Mutating a minibinder against a haem-degrading protein

The target is a haem-degrading protein from Planktophila, or possibly one domain of it: MDLVETGGYSSAELIAEAQSLVLDSLSLTDAVRIGEATADLAAHKKLPVSIEVRLGSWTVYHISLEGSSDGHDSWISRKWAVVNHSQNSSLLELVKCEELGLSWYEANKLPEDAYAANGGAVPLHVKNQGMTATLIVSGLAGPDDHRLAVAGIRAFKTGEGLQE

The site combines helices and loops near the target's N-terminus with a helical region midway along its sequence. The starting binder has 90 residues: RDRRDRSDRDRDRERRFRERGLGPYGFKNDAFAEPFSPEQKEEYEKFKDLYYEVFPLVRDLMKSLSPEERKIVSDAFHRGIQLFFIKLNQ

Predicted starting complex, target first:
Amino acid sequence: MDLVETGGYSSAELIAEAQSLVLDSLSLTDAVRIGEATADLAAHKKLPVSIEVRLGSWTVYHISLEGSSDGHDSWISRKWAVVNHSQNSSLLELVKCEELGLSWYEANKLPEDAYAANGGAVPLHVKNQGMTATLIVSGLAGPDDHRLAVAGIRAFKTGEGLQE
Amino acid sequence: RDRRDRSDRDRDRERRFRERGLGPYGFKNDAFAEPFSPEQKEEYEKFKDLYYEVFPLVRDLMKSLSPEERKIVSDAFHRGIQLFFIKLNQ
Repeated sequence: MDLVETGGYSSAELIAEAQSLVLDSLSLTDAVRIGEATADLAAHKKLPVSIEVRLGSWTVYHISLEGSSDGHDSWISRKWAVVNHSQNSSLLELVKCEELGLSWYEANKLPEDAYAANGGAVPLHVKNQGMTATLIVSGLAGPDDHRLAVAGIRAFKTGEGLQE
Repeated sequence: RDRRDRSDRDRDRERRFRERGLGPYGFKNDAFAEPFSPEQKEEYEKFKDLYYEVFPLVRDLMKSLSPEERKIVSDAFHRGIQLFFIKLNQ
């Protein structure tokens, strides 16, 4: 298993994490606030990331922080595609395959030029509604992009990010 | 693509961060730091023990399967894990 790309996670850990992130509801305002909370955490640590939130396929929040690049848009779209396909985080999809000795792209018969099974895209599941949105981070190692996204969602849920 | 080449130093650094419960930028590594009661954490630890016993057997089974069968078994295995956590959170 590739520790640099998987962060040493098991699929069980990431599945449990995903259950802890389920939201009661998600308005357009909530989706934007999740993006803002994630960006605030990244900016505080001066991380060179781009952060995006999509409602379905609709981009409702995007920020490119100092040190990010236009190449992040390609990574964002390809990570989003994995989440859109699987309804799981792009890190979970990688770890599921790495644990079992599979290639994600071969198992799903999907091309690497349109999909990136690499950490950083996290679905926003809403109780009794399934996945309604995706939070995507690009610019760090995949596991670190994922950790930032999760921290952003948790900051939103507890109200510790933006207090307005 | 965002995937990076590995080195022994990079693997050792990531392992150390996993062990401390924080990533290199201070974000939590541990899925279970806060959302579970002590009783739920105990049940999760029992599940982890079983998972690590069963997982190698599933991985070995995968070697004898067609690509379509591998996807079916992988999906079933991971769905089972998902249902466990759904029940645990009730």

All structures and effects on binding here are computed rather than measured, with each verdict reflecting how a structure predictor rates the interface. Each mutant is made from the best binder so far, called the current lead, and compared with it. Residues belong to the binder unless marked as the target's.

1. Problem: What does aspartate 10 to asparagine, in helix 1, do? Solution: Predicted binding is essentially unchanged, so the current lead stays. Asp10 only grazes target Val4, and Asn10 has no lasting contact, suggesting that this charge matters little.

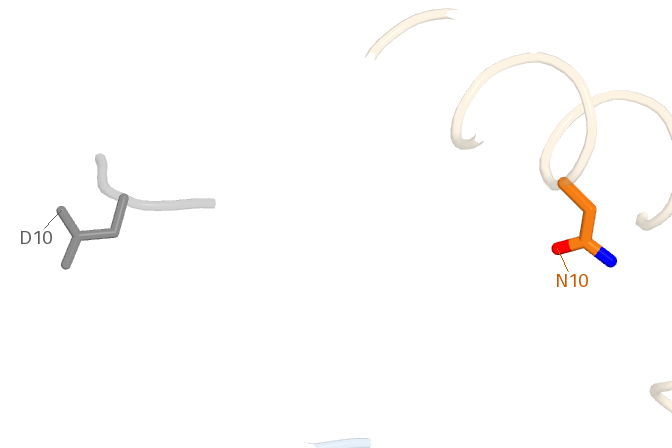
Aspartate 10 to asparagine, with the old binder overlaid on the new pose; old side chains are gray, new ones orange, and target residues, when close enough to appear, blue. The close-ups each come from a single predicted structure, whose polar contacts are dashed; only those that persist from model to model count as bonds in the text.

2. Problem: How does arginine 11 to lysine, also in helix 1, fare? Solution: It scores about level with the current lead and is dropped. Arg11 brushes target Leu3 and Val4, while Lys11 keeps the positive charge and brushes only the valine.

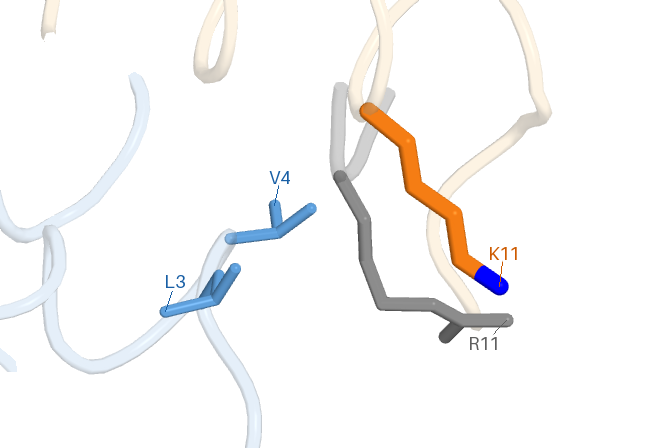
Arginine 11 to lysine, beside target Leu3 and Val4.

3. Problem: What follows from glycine 80 to alanine in helix 3? Solution: The predicted effect is positive, and Ala80 is kept. Neither residue has a steady target contact. Elsewhere, Phe27 gains target Leu41 and Tyr51 loses its hydrogen bond to target Ser11. Alanine favors helices more than glycine does, so it may steady helix 3.

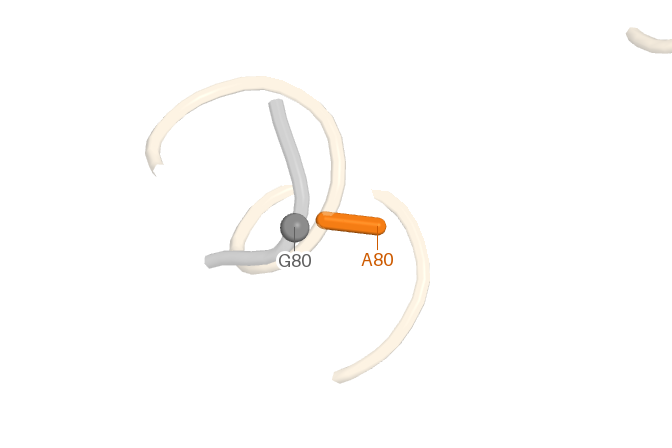
Glycine 80 to alanine, with no target residue near enough to draw.

4. Problem: What about serine 74 to leucine in helix 3? Solution: This mutant scores above the current lead and replaces it. Ser74 scarcely reaches target Leu100 and Leu102, whereas Leu74 rests against target Lys96 and Leu102. Val58 also gains target Leu100, though Arg70 loses target Leu102. The longer nonpolar side chain probably fills space between the target's leucine and the hydrocarbon stem of its lysine.

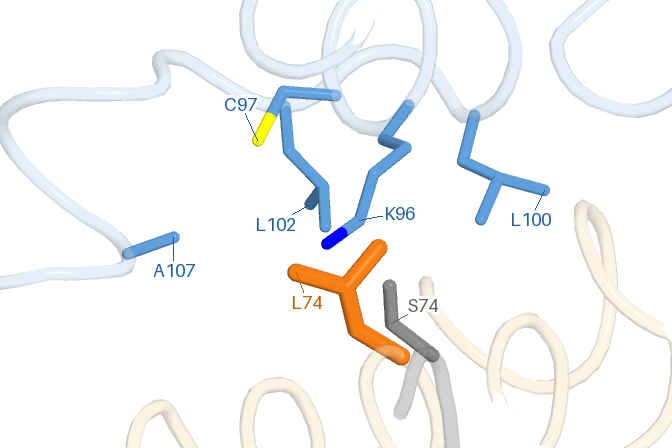
Serine 74 to leucine, with target Lys96, Leu100 and Leu102.

5. Problem: Helix 3 receives isoleucine 81 to threonine and asparagine 89 to threonine. What happens? Solution: Predicted binding is reduced, and both are discarded. Thr81 still meets target Ala12 and Ile15, while Thr89 loses a faint contact with target Gln19. A smaller, more polar residue at 81 may suit that nonpolar patch less well, but neither mutation is tested alone.

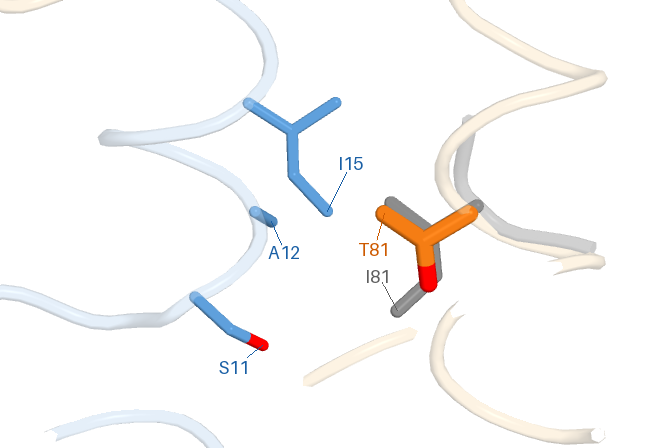
Isoleucine 81 to threonine, with target Ser11, Ala12 and Ile15.

6. Problem: How does glutamine 82 to tyrosine, in helix 3, compare? Solution: The predicted effect is neutral, so Gln82 stays. Both side chains lie against target Ile15, and a new contact between Ile86 and target Gln19 brings no evident benefit.

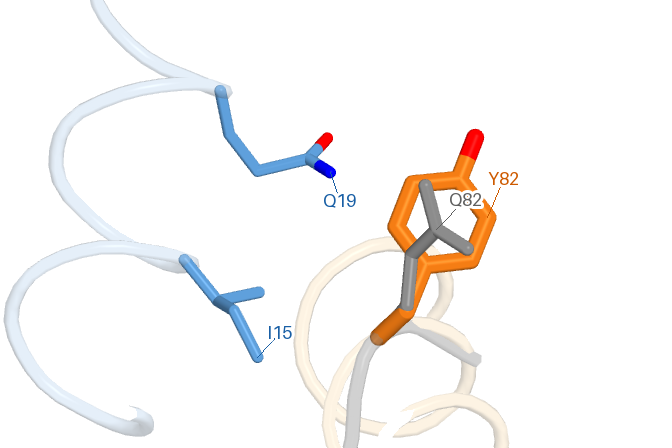
Glutamine 82 to tyrosine, near target Ile15 and Gln19.

7. Problem: What does aspartate 30 to tryptophan do in the loop after helix 1? Solution: Predicted binding is about the same, and Asp30 remains. The aspartate skims target Glu17 and Arg154; the tryptophan lies against target Ala16 and Glu17. However, Phe27 and Asn29 lose target Arg147, and Ala31 loses target Glu13, so gains and losses may cancel.

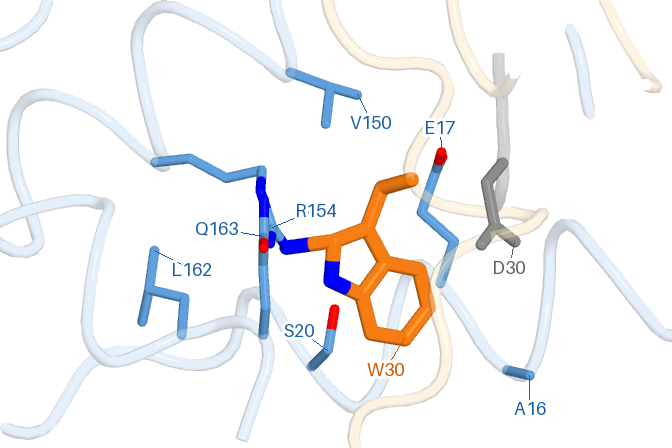
Aspartate 30 to tryptophan, with target Ala16, Glu17 and Arg154.

8. Problem: Phenylalanine 47 to tyrosine, phenylalanine 55 to aspartate and arginine 59 to lysine in helix 2 accompany glutamine 82 to histidine in helix 3. What results? Solution: The mutant scores far below the current lead and is rejected. Beforehand, Phe47 contacts target Ala12, Phe55 target Glu99 and Leu100, Arg59 target Leu100, and Gln82 target Ile15. The mutant cannot be placed reliably, so its contacts are unknown. Repulsion between Asp55 and target Glu99 is conceivable, but no single mutation can be blamed.

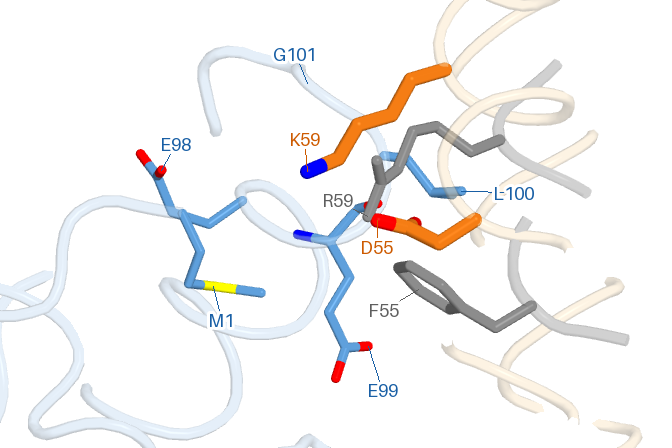
Arginine 59 to lysine and phenylalanine 55 to aspartate, with target Glu98, Glu99 and Leu100.

9. Problem: What does phenylalanine 55 to tryptophan do alone? Solution: It is predicted to destabilize the complex and is dropped. The pose shifts, and Trp55 keeps target Glu99 but trades target Leu100 for target Ser10. Val58 also loses target Leu100, and Tyr51 loses its hydrogen bond to target Glu99. Despite new contacts elsewhere, the larger ring seems to fit poorly.

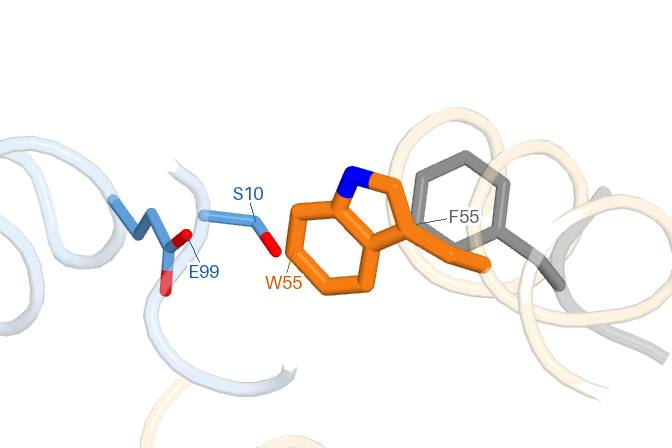
Phenylalanine 55 to tryptophan near target Ser10 and Glu99, with the old binder overlaid on the new pose.

10. Problem: How does proline 35 to aspartate, in the loop, fare? Solution: Predicted binding is improved, and Asp35 joins the current lead. Neither residue holds a target contact, but the pose shifts. Pro24 leaves target Asp144, and Tyr25 leaves target Lys45 and Leu47. Phe27 now meets target Ala12 and Glu13, and Lys28 forms a backbone hydrogen bond to that glutamate. Removing proline's backbone constraint may let the loop settle differently.

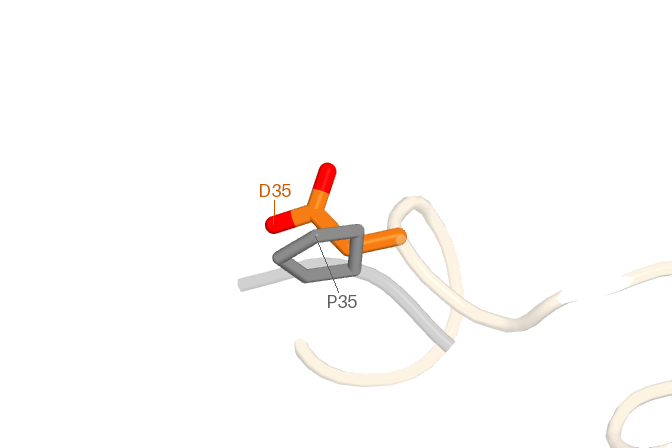
Proline 35 to aspartate, with no target residue near enough to draw.

11. Problem: What comes of lysine 28 to asparagine in the loop, phenylalanine 55 to glutamate in helix 2, and isoleucine 86 to glutamate and lysine 87 to glutamate in helix 3? Solution: Together they score about level with the current lead, and none is kept. Asn28 loses the bond to target Glu13. Glu55 retains target Leu100 but sits near the like charge of target Glu99, while positions 86 and 87 have little or no contact. New contacts from Tyr51 to target Ser10 and Ser11 may compensate. An acid at 55 is thus tolerated in this combination.

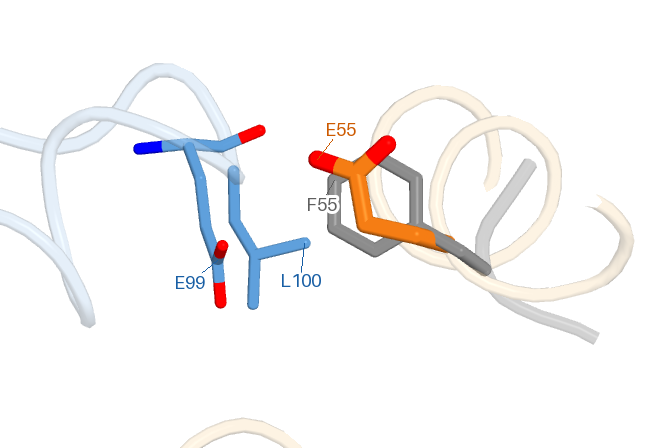
Phenylalanine 55 to glutamate, beside target Glu99 and Leu100.

12. Problem: What about glutamate 14 to aspartate in helix 1? Solution: The predicted effect is negligible, and Glu14 stays. Its initial salt bridge to target Arg147 is already absent from the current lead, and the shorter acid finds no partner either.

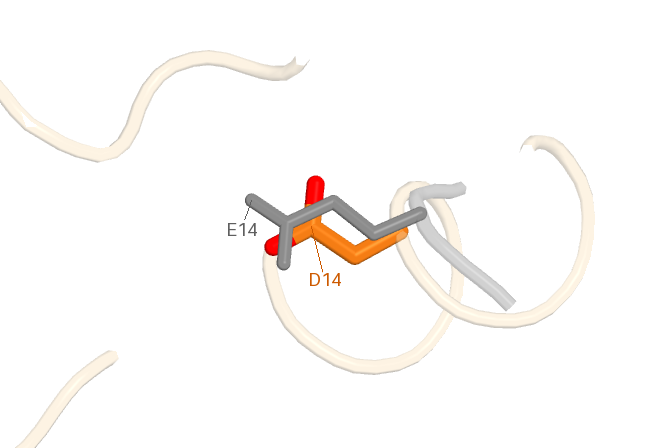
Glutamate 14 to aspartate, with no target residue near enough to draw.

13. Problem: Proline 24 to glycine in the loop comes with phenylalanine 77 to tyrosine in helix 3. What happens? Solution: The pair is predicted to stabilize the complex, and both carry forward. Pro24 rests on target Leu3, whereas Gly24 only skims target Gly8 and Tyr9. Tyr77 grazes target Leu100, as Phe77 does, and also target Glu99. Lys28 gains a hydrogen bond to the backbone of target Gly8. Added loop freedom may help, but the two effects cannot be separated.

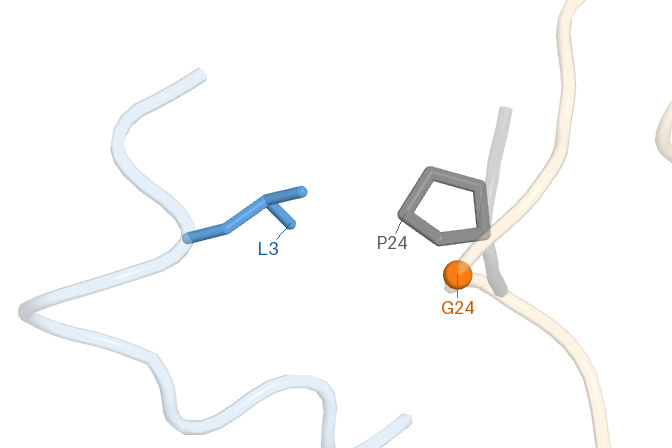
Proline 24 to glycine, near target Leu3.

14. Problem: What follows from asparagine 29 to leucine in the loop, phenylalanine 55 to leucine in helix 2, and glutamate 69 to glutamine and isoleucine 86 to glutamate in helix 3? Solution: The mutant scores above the current lead, and all four are kept. Leu29 gives up a side-chain hydrogen bond to target Glu13 but keeps the backbone one, and adds target Glu17 to its contacts with target Tyr9 and Glu13. Leu55 preserves contact with target Glu99 and Leu100, position 69 stays off the interface, and Glu86 gains a backbone hydrogen bond to target Gln19. Leu22 and Tyr25 gain contacts at the target's N-terminus. Better loop seating is plausible, though the credit belongs to the set.

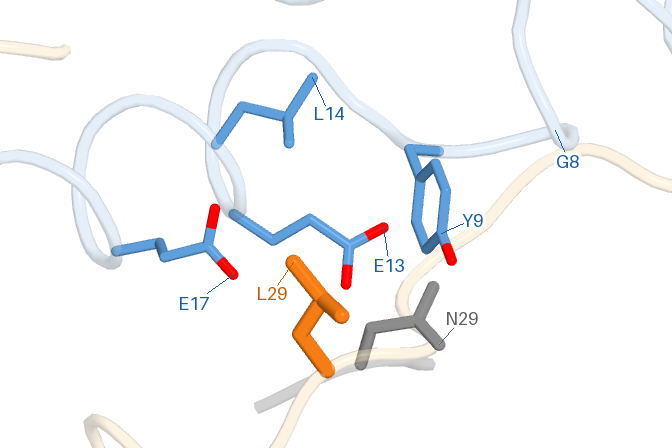
Asparagine 29 to leucine, with target Tyr9, Glu13 and Glu17.

15. Problem: Lysine 28 to glutamate and leucine 29 to asparagine in the loop join arginine 70 to lysine and leucine 74 to valine in helix 3. How do they fare? Solution: The predicted effect is negative, so the current lead stands. Both loop residues keep their backbone bonds to target Glu13, but Glu28 loses target Gly8 and Tyr9, and Asn29 loses packing against target Glu13 and Glu17. Lys70 retains target Leu102, while the shorter Val74 loses target Lys96. Thinner packing at several positions may explain the decline.

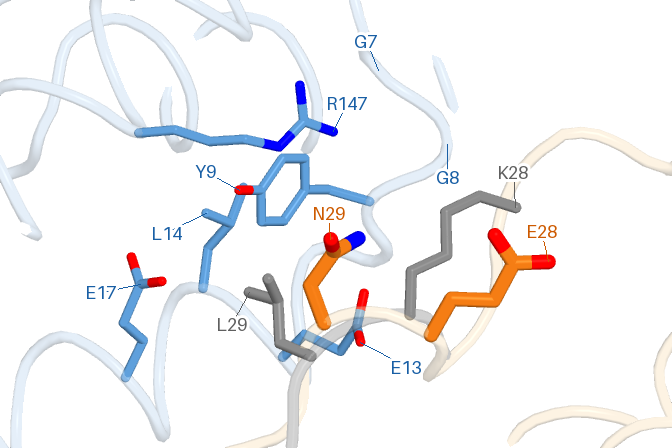
Leucine 29 to asparagine and lysine 28 to glutamate, with target Gly8, Tyr9, Glu13 and Glu17.

16. Problem: What do tyrosine 51 to tryptophan and arginine 59 to valine do in helix 2? Solution: Predicted binding is greatly reduced, and both are rejected. Tyr51 lies against target Ser10 and Ala12 and hydrogen-bonds to target Glu99; Trp51 merely brushes target Ser11. Val59 keeps target Leu100 but loses arginine's contact with target Met1 and its hydrogen bonds to the backbone of target Glu98 and Glu99. Losing these polar anchors probably matters, although their separate shares are unknown.

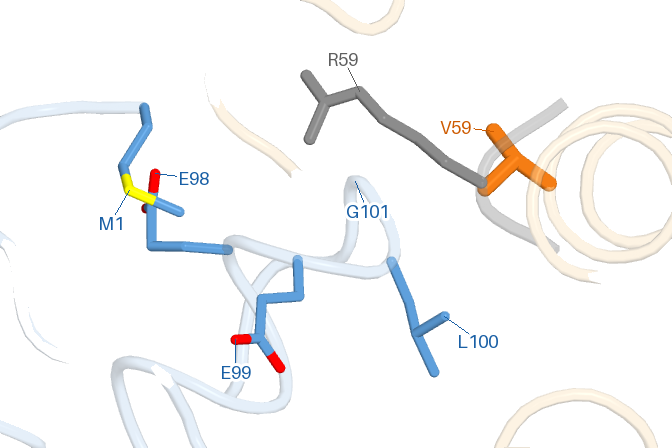
Arginine 59 to valine, with target Met1, Glu98, Glu99 and Leu100.

The best design overall is mutant 14, which scores far above the start and has a confidently predicted interface: RDRRDRSDRDRDRERRFRERGLGGYGFKLDAFAEDFSPEQKEEYEKFKDLYYEVLPLVRDLMKSLSPEQRKIVLDAYHRAIQLFFEKLNQ

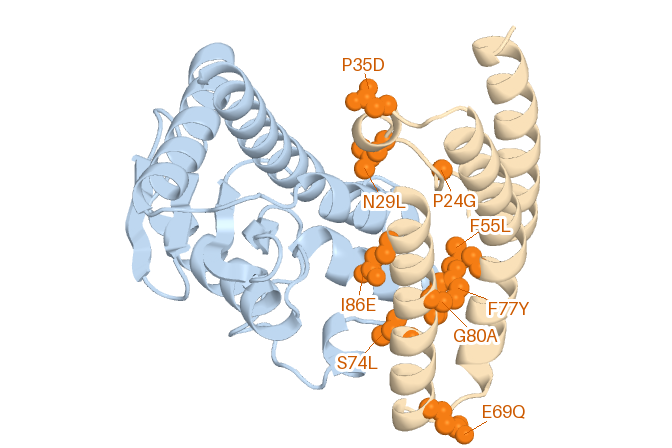
The final complex, with the target pale blue, the binder pale orange, and side chains that differ from the start as orange spheres.

For this target, the predictions favor nonpolar cover over two patches. Phe27, Phe32, Phe47, Ile81 and Phe85 gather around target Ala12, Ile15 and Ala16, while Leu55, Val58, Met62 and Leu74 cover target Lys96, Leu100 and Leu102. Hydrogen-bonding side chains at Tyr51, Arg59 and His78 surround target Glu99. The loop from Tyr25 to Leu29 follows the target's N-terminal segment, with backbone hydrogen bonds reaching target Glu13.

Single mutations support leucine at 74 and, without direct contact, alanine at 80 and aspartate at 35. Gly24, Leu29, Leu55, Gln69, Tyr77 and Glu86 are favored only as parts of sets, and the conservative changes tried in helix 1 offer little. The predictions argue against tryptophan at 55 and, from combined mutations only, against replacing Tyr51 and Arg59 or putting smaller or more polar side chains at 29, 74 and 81.